# Mutating a minibinder against an MmcB-related DNA repair protein

Target, DNA repair protein MmcB-related protein: MNNDSQQSSGRIQLDDPLKDGRQSDTALKVWRGTARLLRQFDFACLSEVTLASARRADLLAIGPKHELWIVEVKSSVADFRADNKWPDYRQHCDRLYFATHPDVPLDIFPEEAGLIVSDGFGAEILRNAPEHKLSAATRKAVTLRFARHAAHRLHNLADPDGMQLFDQF

Starting minibinder, 76 residues: MEEEEEAFKNLTEKELAELLLLMGRVIRRNKGLEEILEVGEKLLLKANSEKIRKSPAYKAFKRLIKQLKKIIKKRK

The two are predicted to dock like this:
């Protein structure tokens, strides 16, 4: 019966302010607009996908010819500068993009990645990402991880109380 | 000419990115293309700072204007 205990006080814990919930709202907007753009290119997108490295991709997208893109959402300068391991994402995708909001200076983002800008209603690619084709083995593994994340989340949406039905795989 | 034209000298990277986003939506809706092209070309002429001309947003904006011209010609 703990549905509102964390929220009953109406207070944000210290961790929530340090995580900057306002930038999290911006990050969700950037994600949404980016995903809308990619869907128009016939990509399917998932948020928050854990990769074999244990790092979490903000957006993993799979295209109609098995292209695998990762988009890392950076909602502020501080957000970008705190991430010094972003090159590791290249091991899990064919193309790596940063996506950001118009409020963020664009020149901080390295040219070794693509660049997307989004206001939450849509997005535009400002710079195409260089392609680093995955091996067939890695492509298969990332694709399976995508499919399993998608299936679990779809099941959770359809049956929020029946998560055990998913675990029969 | 410029009781108010000084505002365009200050076109920021943020504003250019916002305009790029608007233009992309217009193009994908396929409505008002000639009107947004006219505005876009005027704004490109007024974006004169060296920093803005080198920004990724400006380069994308120019590419989008070029694509928009092709789309409009193709319809005629």
């Amino acid at each position: 019966m703990n549905n509102d205990s964390q929220q009953s006080s109406g207070r944000i814990q210290l961790d929530d302010p340090l995580k900057d919930g306002r930038q999290s709202d911006t990050a969700l907007k950037v994600w949404r607009g980016t995903a809308r753009l990619l869907r128009q290119f016939d990509f399917a997108c998932l948020s928050e996908v854990t990769l074999a490295s244990a790092r979490r991709a903000d957006l993993l997208a799979i295209g109609p010819k098995h292209e695998l893109w990762i988009v890392e959402v950076k909602s502020s300068v501080a957000d970008f500068r705190a991430d010094n391991k972003w090159p590791d994402y290249r091991q899990h995708c064919d193309r790596l993009y940063f996506a950001t909001h118009p409020d963020v200076p664009l020149d901080i983002f390295p040219e070794e990645a693509g660049l997307i800008v989004s206001d939450g209603f849509g997005a535009e690619i400002l710079r195409n990402a260089p392609e680093h084709k995955l091996s067939a083995a890695t492509r298969k593994a990332v694709t399976l991880r995508f499919a399993r994340h998608a299936a679990h989340r779809l099941h959770n949406l359809a049956d929020p109380d029946g998560m055990q039905l998913f675990d029969q795989f | 000419m410029e009781e108010e034209e000084e505002a365009f000298k200050n076109l920021t990277e943020k504003e250019l990115a916002e305009l790029l986003l608007l233009m992309g939506r217009v193009i994908r809706r396929n409505k008002g293309l000639e009107e947004i092209l006219e505005v876009g070309e005027k704004l490109l002429l007024k974006a004169n700072s060296e920093k803005i001309r080198k920004s990724p947003a400006y380069k994308a904006f120019k590419r989008l204007i070029k694509q928009l011209k092709k789309i409009i010609k193709k319809r005629k």

The site combined the target's P102–D107 stretch with the strands and connecting loop from V117 to R127, with Q40 nearby. Hydrophobic target residues (P102, L106, V117, L126) lay among acidic ones (D103, D107, D119, E124), and the binder met them with helices 1 and 4. All structures and effects on binding were computed, and none was measured. Each variant was made from the running best, initially the starting design.

## Helix 1 arginines and the helix 4 proline

R25K+R28S changed two arginines on helix 1. Binder R25 had formed a salt bridge with target D119, while R28 had paired with target E124 and hydrogen-bonded to Q40. The prediction was that a binder taking on both mutations would engage the target far less well, so they were dropped. No reliable bound arrangement emerged, leaving the cause and each mutation's share unclear.

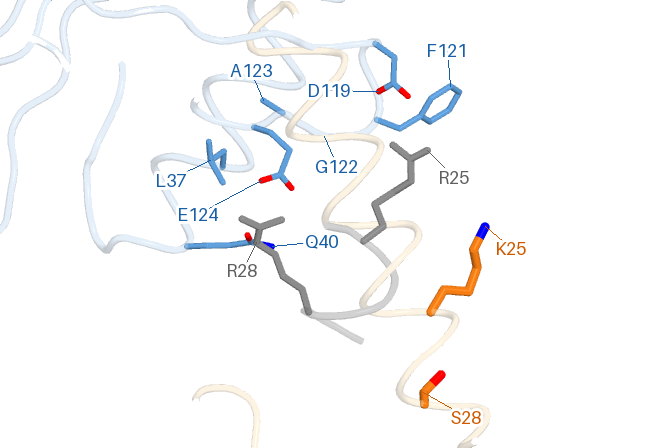
R25K+R28S laid onto the earlier pose, with old side chains in gray, new ones in orange and target residues, including Q40, D119 and E124, in blue. The close-ups each come from a single predicted structure, whose polar contacts are dashed; the text follows the consensus of the predictions, so the two can differ.

P56A replaced a helix 4 proline that had rested against target L106, L115 and L126. When it was modeled, the complex was stabilized, and this variant became the running best. A56 only grazed target L115, L126 and R127. Elsewhere, binder A17 gained contact with target V117, and binder E13 lost its hydrogen bond to the backbone of target L106. Alanine suits a helix better than proline and may have let the binder settle differently.

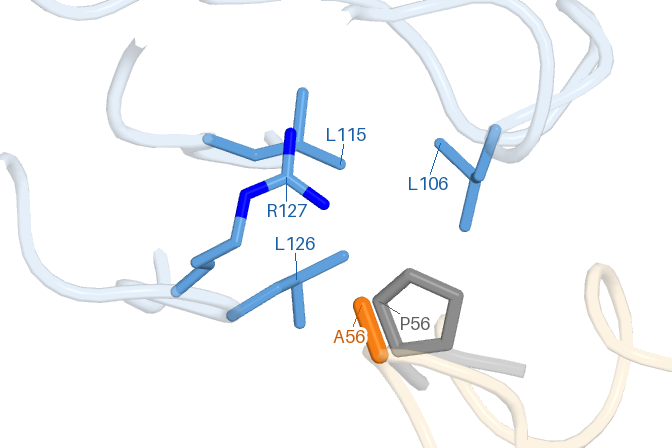
P56A beside target L106, L115, L126 and R127.

## Helix 1 along the strands and the P102 loop

L21H+G24V altered the middle of helix 1. Binder L21 had nestled among target V117, S118, D119, A123 and E124, while binder G24 had just brushed target E124. The variant's predicted grip was far looser than before, and it was discarded. It could not be placed on the target with confidence. A polar ring in the leucine's niche or added bulk at position 24 could each have spoiled the fit.

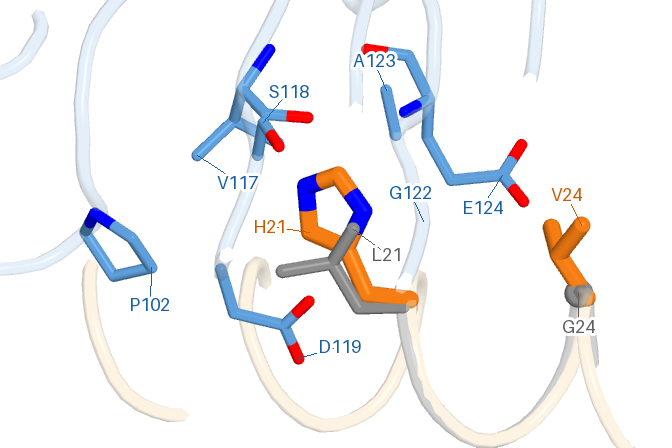
L21H+G24V laid onto the earlier pose, near target V117, S118, D119, A123 and E124.

K14R exchanged a helix 1 lysine that had lain against target P102 and D103, forming a salt bridge with the latter. For predicted binding, the mutation was essentially inconsequential, and K14 stayed. Arginine reproduced the same contacts, suggesting that either positive side chain could serve beside this aspartate.

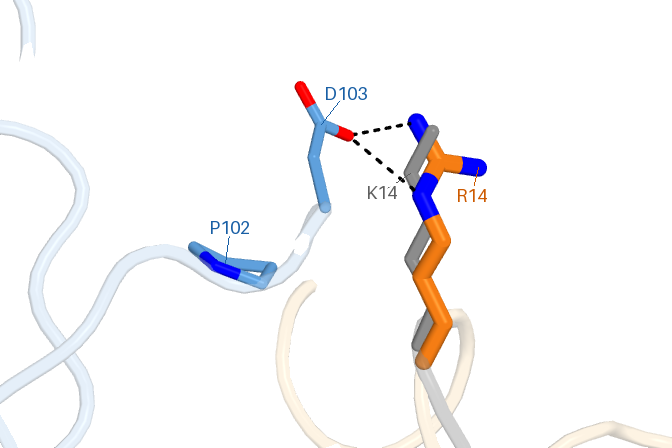
K14R beside target P102 and D103.

L11A+E18R combined two helix 1 mutations. Binder L11 had made no lasting contact with the target, whereas E18 had leaned on target P102 with its negative charge close to D103. The pair improved predicted binding and was carried forward. A11 also stayed clear of the target, while R18 kept the P102 contact and formed a salt bridge with D103.

Binder K9 also paired with target D107, and binder L21 reached target P102, although binder E6 approached the like-charged D107 and binder E13 eased off target L106. Relief of repulsion at D103 was a plausible reason for the gain, but neither mutation was tested alone.

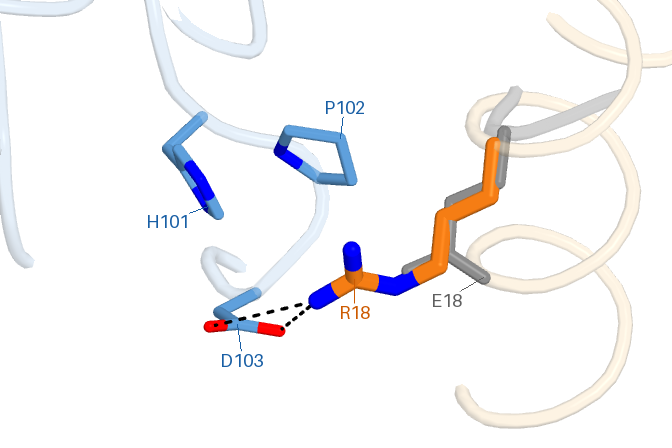
E18R beside target H101, P102 and D103.

## Contacts around target L126, D103 and E124

A60P put proline into helix 4, where alanine had sat against target L126. With this mutation, engagement was expected to be roughly preserved, and the running best was unchanged. P60 still met L126. Binder E13 and A56 regained contact with target L106, but binder A17 left target V117 and binder R63 lost its hydrogen bond to the L126 backbone. These shifts may have offset one another.

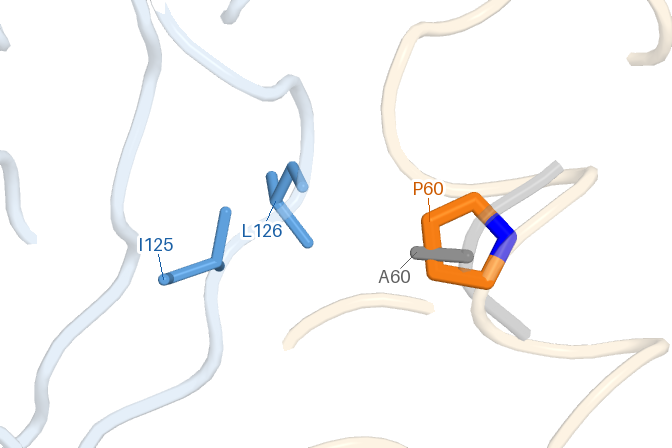
A60P beside target I125 and L126.

R18I+R25Q removed two positive charges from helix 1. Binder R18 had touched target P102 and paired with D103, and binder R25 had touched target F121 and paired with D119. When the variant was modeled, the complex was about as stable as before, and both arginines were retained. I18 still lay on P102, Q25 only skimmed D119 and F121, and binder L21 lost its P102 contact. The salt bridges thus looked dispensable here, hinting that avoiding a negative charge at position 18 mattered more than supplying a positive one.

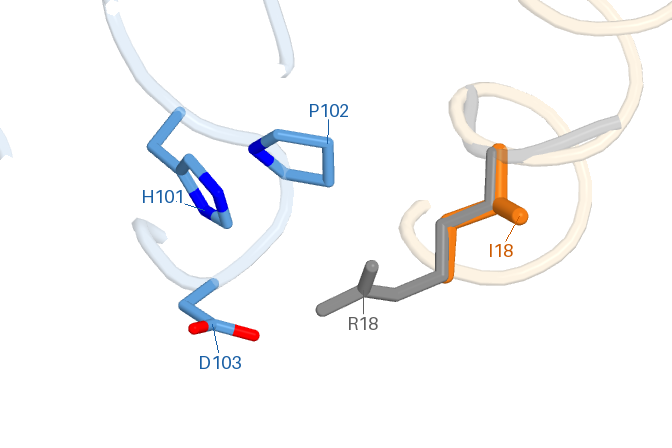
R18I beside target H101, P102 and D103.

L64K replaced a helix 4 leucine that had no consistent contact with the target. The variant's predicted grip was tighter than before, and it became the running best. K64 formed a salt bridge with target E124. Lysine's long, flexible chain and charged tip probably let this position reach an acidic group to which leucine had offered nothing.

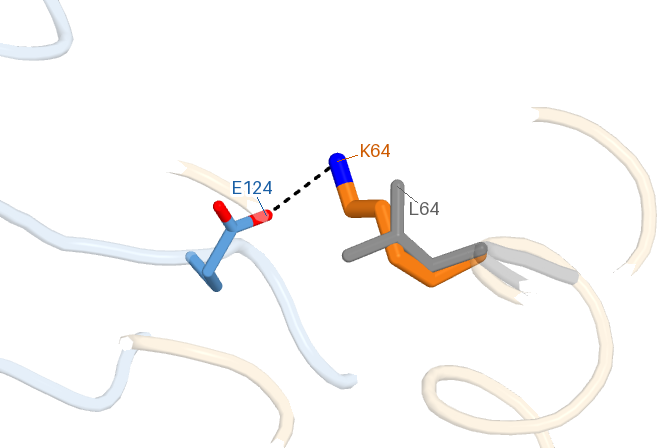
L64K beside target E124.

## The helix faces over the target strands

L21S shortened the helix 1 leucine that had fitted among target P102, V117, S118, D119, A123 and E124. For predicted binding, this was very harmful, and L21 was kept. No dependable bound pose remained. Small, polar serine presumably could not fill the space or bury the same nonpolar surface. This single mutation also suggested that losing leucine could have accounted for the L21H+G24V result, without clearing G24V.

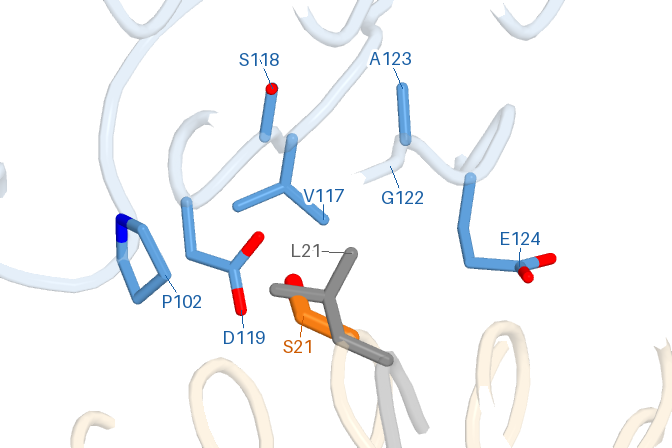
L21S among target P102, V117, S118, D119, A123 and E124.

A57R+K64L changed helix 4, where A57 had lightly touched target L106 and L126, and binder K64 had paired with target E124. The mutations greatly weakened predicted binding and were not kept. The binder's placement became uncertain. K64L gave up the salt bridge, but it merely restored the previous running best, which had docked with leucine there. A57R was therefore the likelier cause of so large a loss, perhaps by forcing a bulky, charged group against the target's leucines.

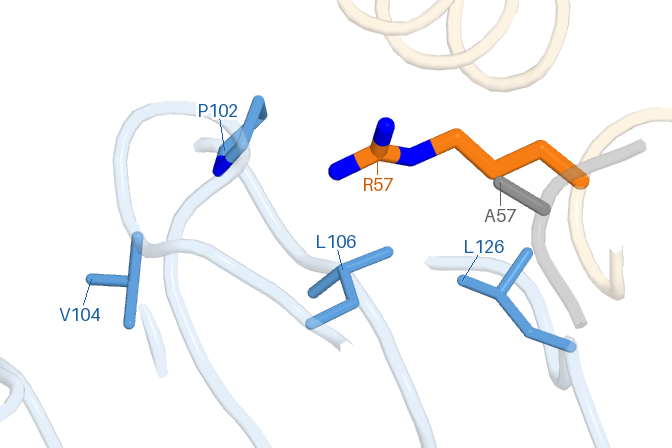
A57R near target P102, V104, L106 and L126.

## Helix 1 beside target Q40 and E124

R28E reversed the charge of a helix 1 residue that by then made only glancing contact with target Q40 and E124. A binder taking on this mutation was predicted to engage about equally well, so R28 remained. E28 hydrogen-bonded to Q40. Tolerance of either charge suggested that this position contributed little in the running best. With R25Q also tolerated in an earlier pair, the contacts did not explain the large loss from R25K+R28S in the starting design.

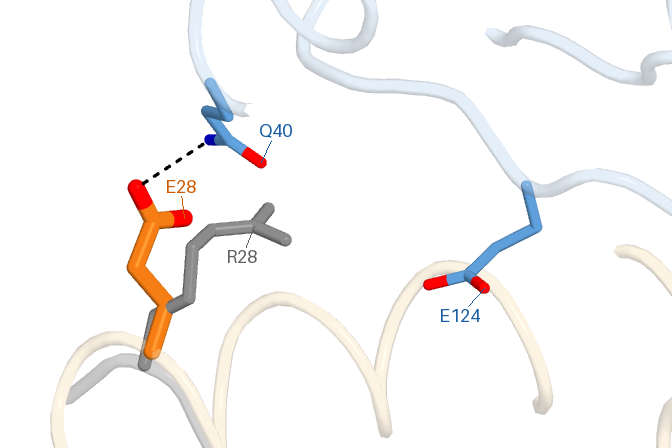
R28E beside target Q40 and E124.

L20I reshaped a helix 1 side chain that had rested on target E124. When it was modeled, the stability of the complex was essentially unaffected, and the mutation was not adopted. I20 touched both E124 and target L126, and binder R28 recovered its salt bridge with E124. The similarly sized hydrophobic residues seemed interchangeable despite the added contacts.

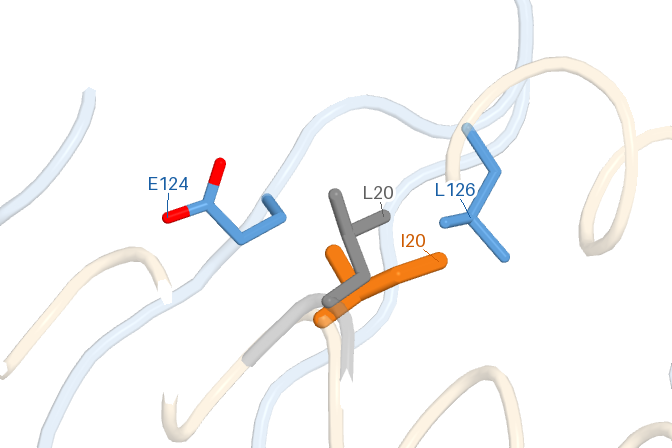
L20I beside target E124 and L126.

## The target's L126 backbone and D107 edge

R63K replaced the helix 4 arginine that had hydrogen-bonded to the backbone of target L126. The variant's computed grip was neither appreciably tighter nor looser, and R63 stayed. K63 made no persistent contact with the target, implying that the hydrogen bond added little.

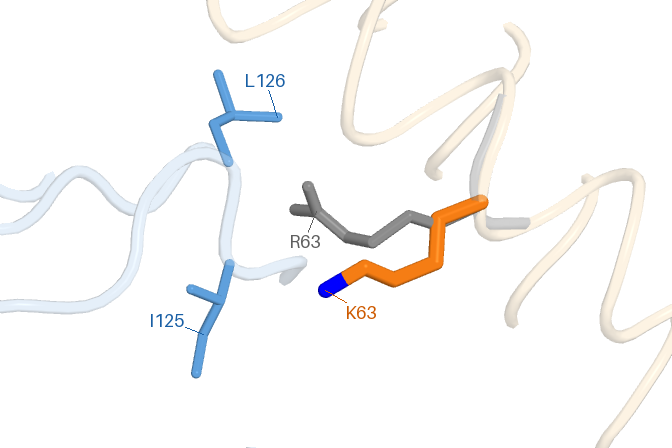
R63K near target I125 and L126.

R63I swapped the same arginine, with its bond to the target L126 backbone, for a branched hydrophobic residue. For predicted binding, this made little difference, and the running best stood. I63 found no stable partner on the target. Together with the lysine variant, this suggested that the position needed neither the hydrogen bond nor the charge.

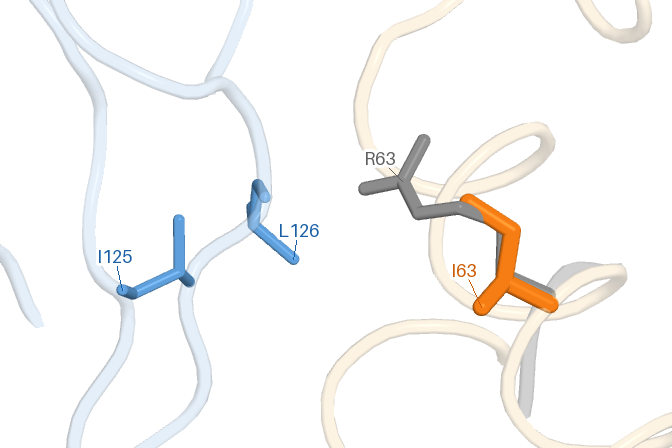
R63I near target I125 and L126.

E13L changed a helix 1 glutamate that had only just reached target L106 and D107. It had no appreciable effect on predicted binding and was left out. L13 lay against D107, and binder A17 gained contact with target P102. An aspartate offers leucine little nonpolar surface, which may explain the lack of benefit.

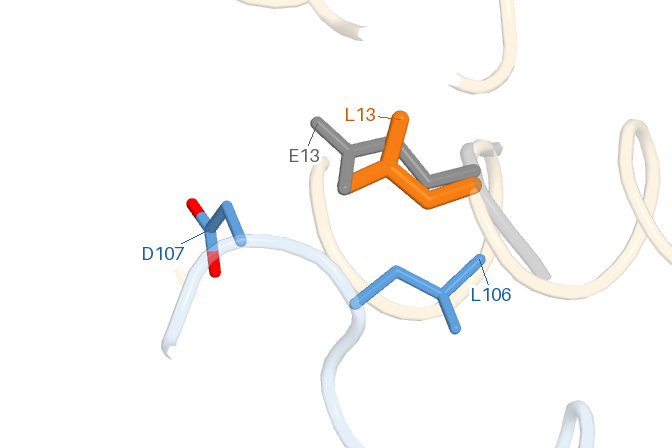
E13L beside target L106 and D107.

## The whole interface

The overall best design carried L11A+E18R+P56A+L64K. It was predicted to bind far better than the starting design, with a confidently modeled interface.

Final sequence: MEEEEEAFKNATEKELARLLLLMGRVIRRNKGLEEILEVGEKLLLKANSEKIRKSAAYKAFKRKIKQLKKIIKKRK

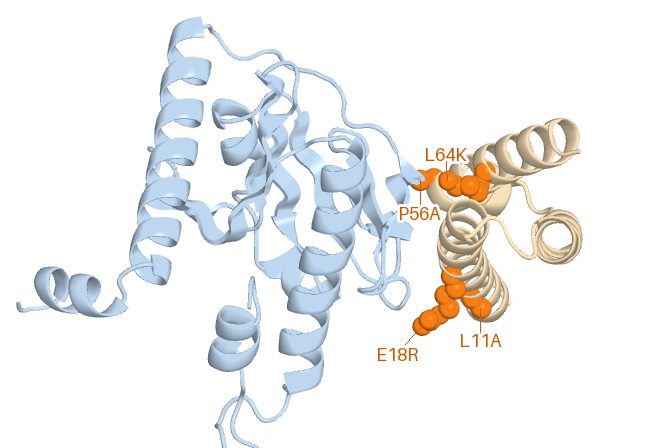
The final complex, with the target in pale blue, the binder in pale orange and the side chains of L11A+E18R+P56A+L64K as orange spheres.

The predictions favored a hydrophobic anchor at binder position 21, with leucine seated between target P102 and the V117–E124 segment, flanked by binder A17 and leucine or isoleucine at 20. Near target L126, they favored alanine over proline at binder position 56 and a small residue at 57, while 60 accepted alanine or proline.

Around this core, they favored side chains compatible with the target's acidic residues: binder K64 facing E124, lysine or arginine at 14 facing D103, and, judging from paired mutations, a non-acidic residue at 18. Binder positions 13, 25, 28 and 63 tolerated changes in the later designs. The changes to avoid were a small polar residue at 21, a bulky charged one at 57, loss of K64, and the combinations L21H+G24V and, at least in the starting design, R25K+R28S.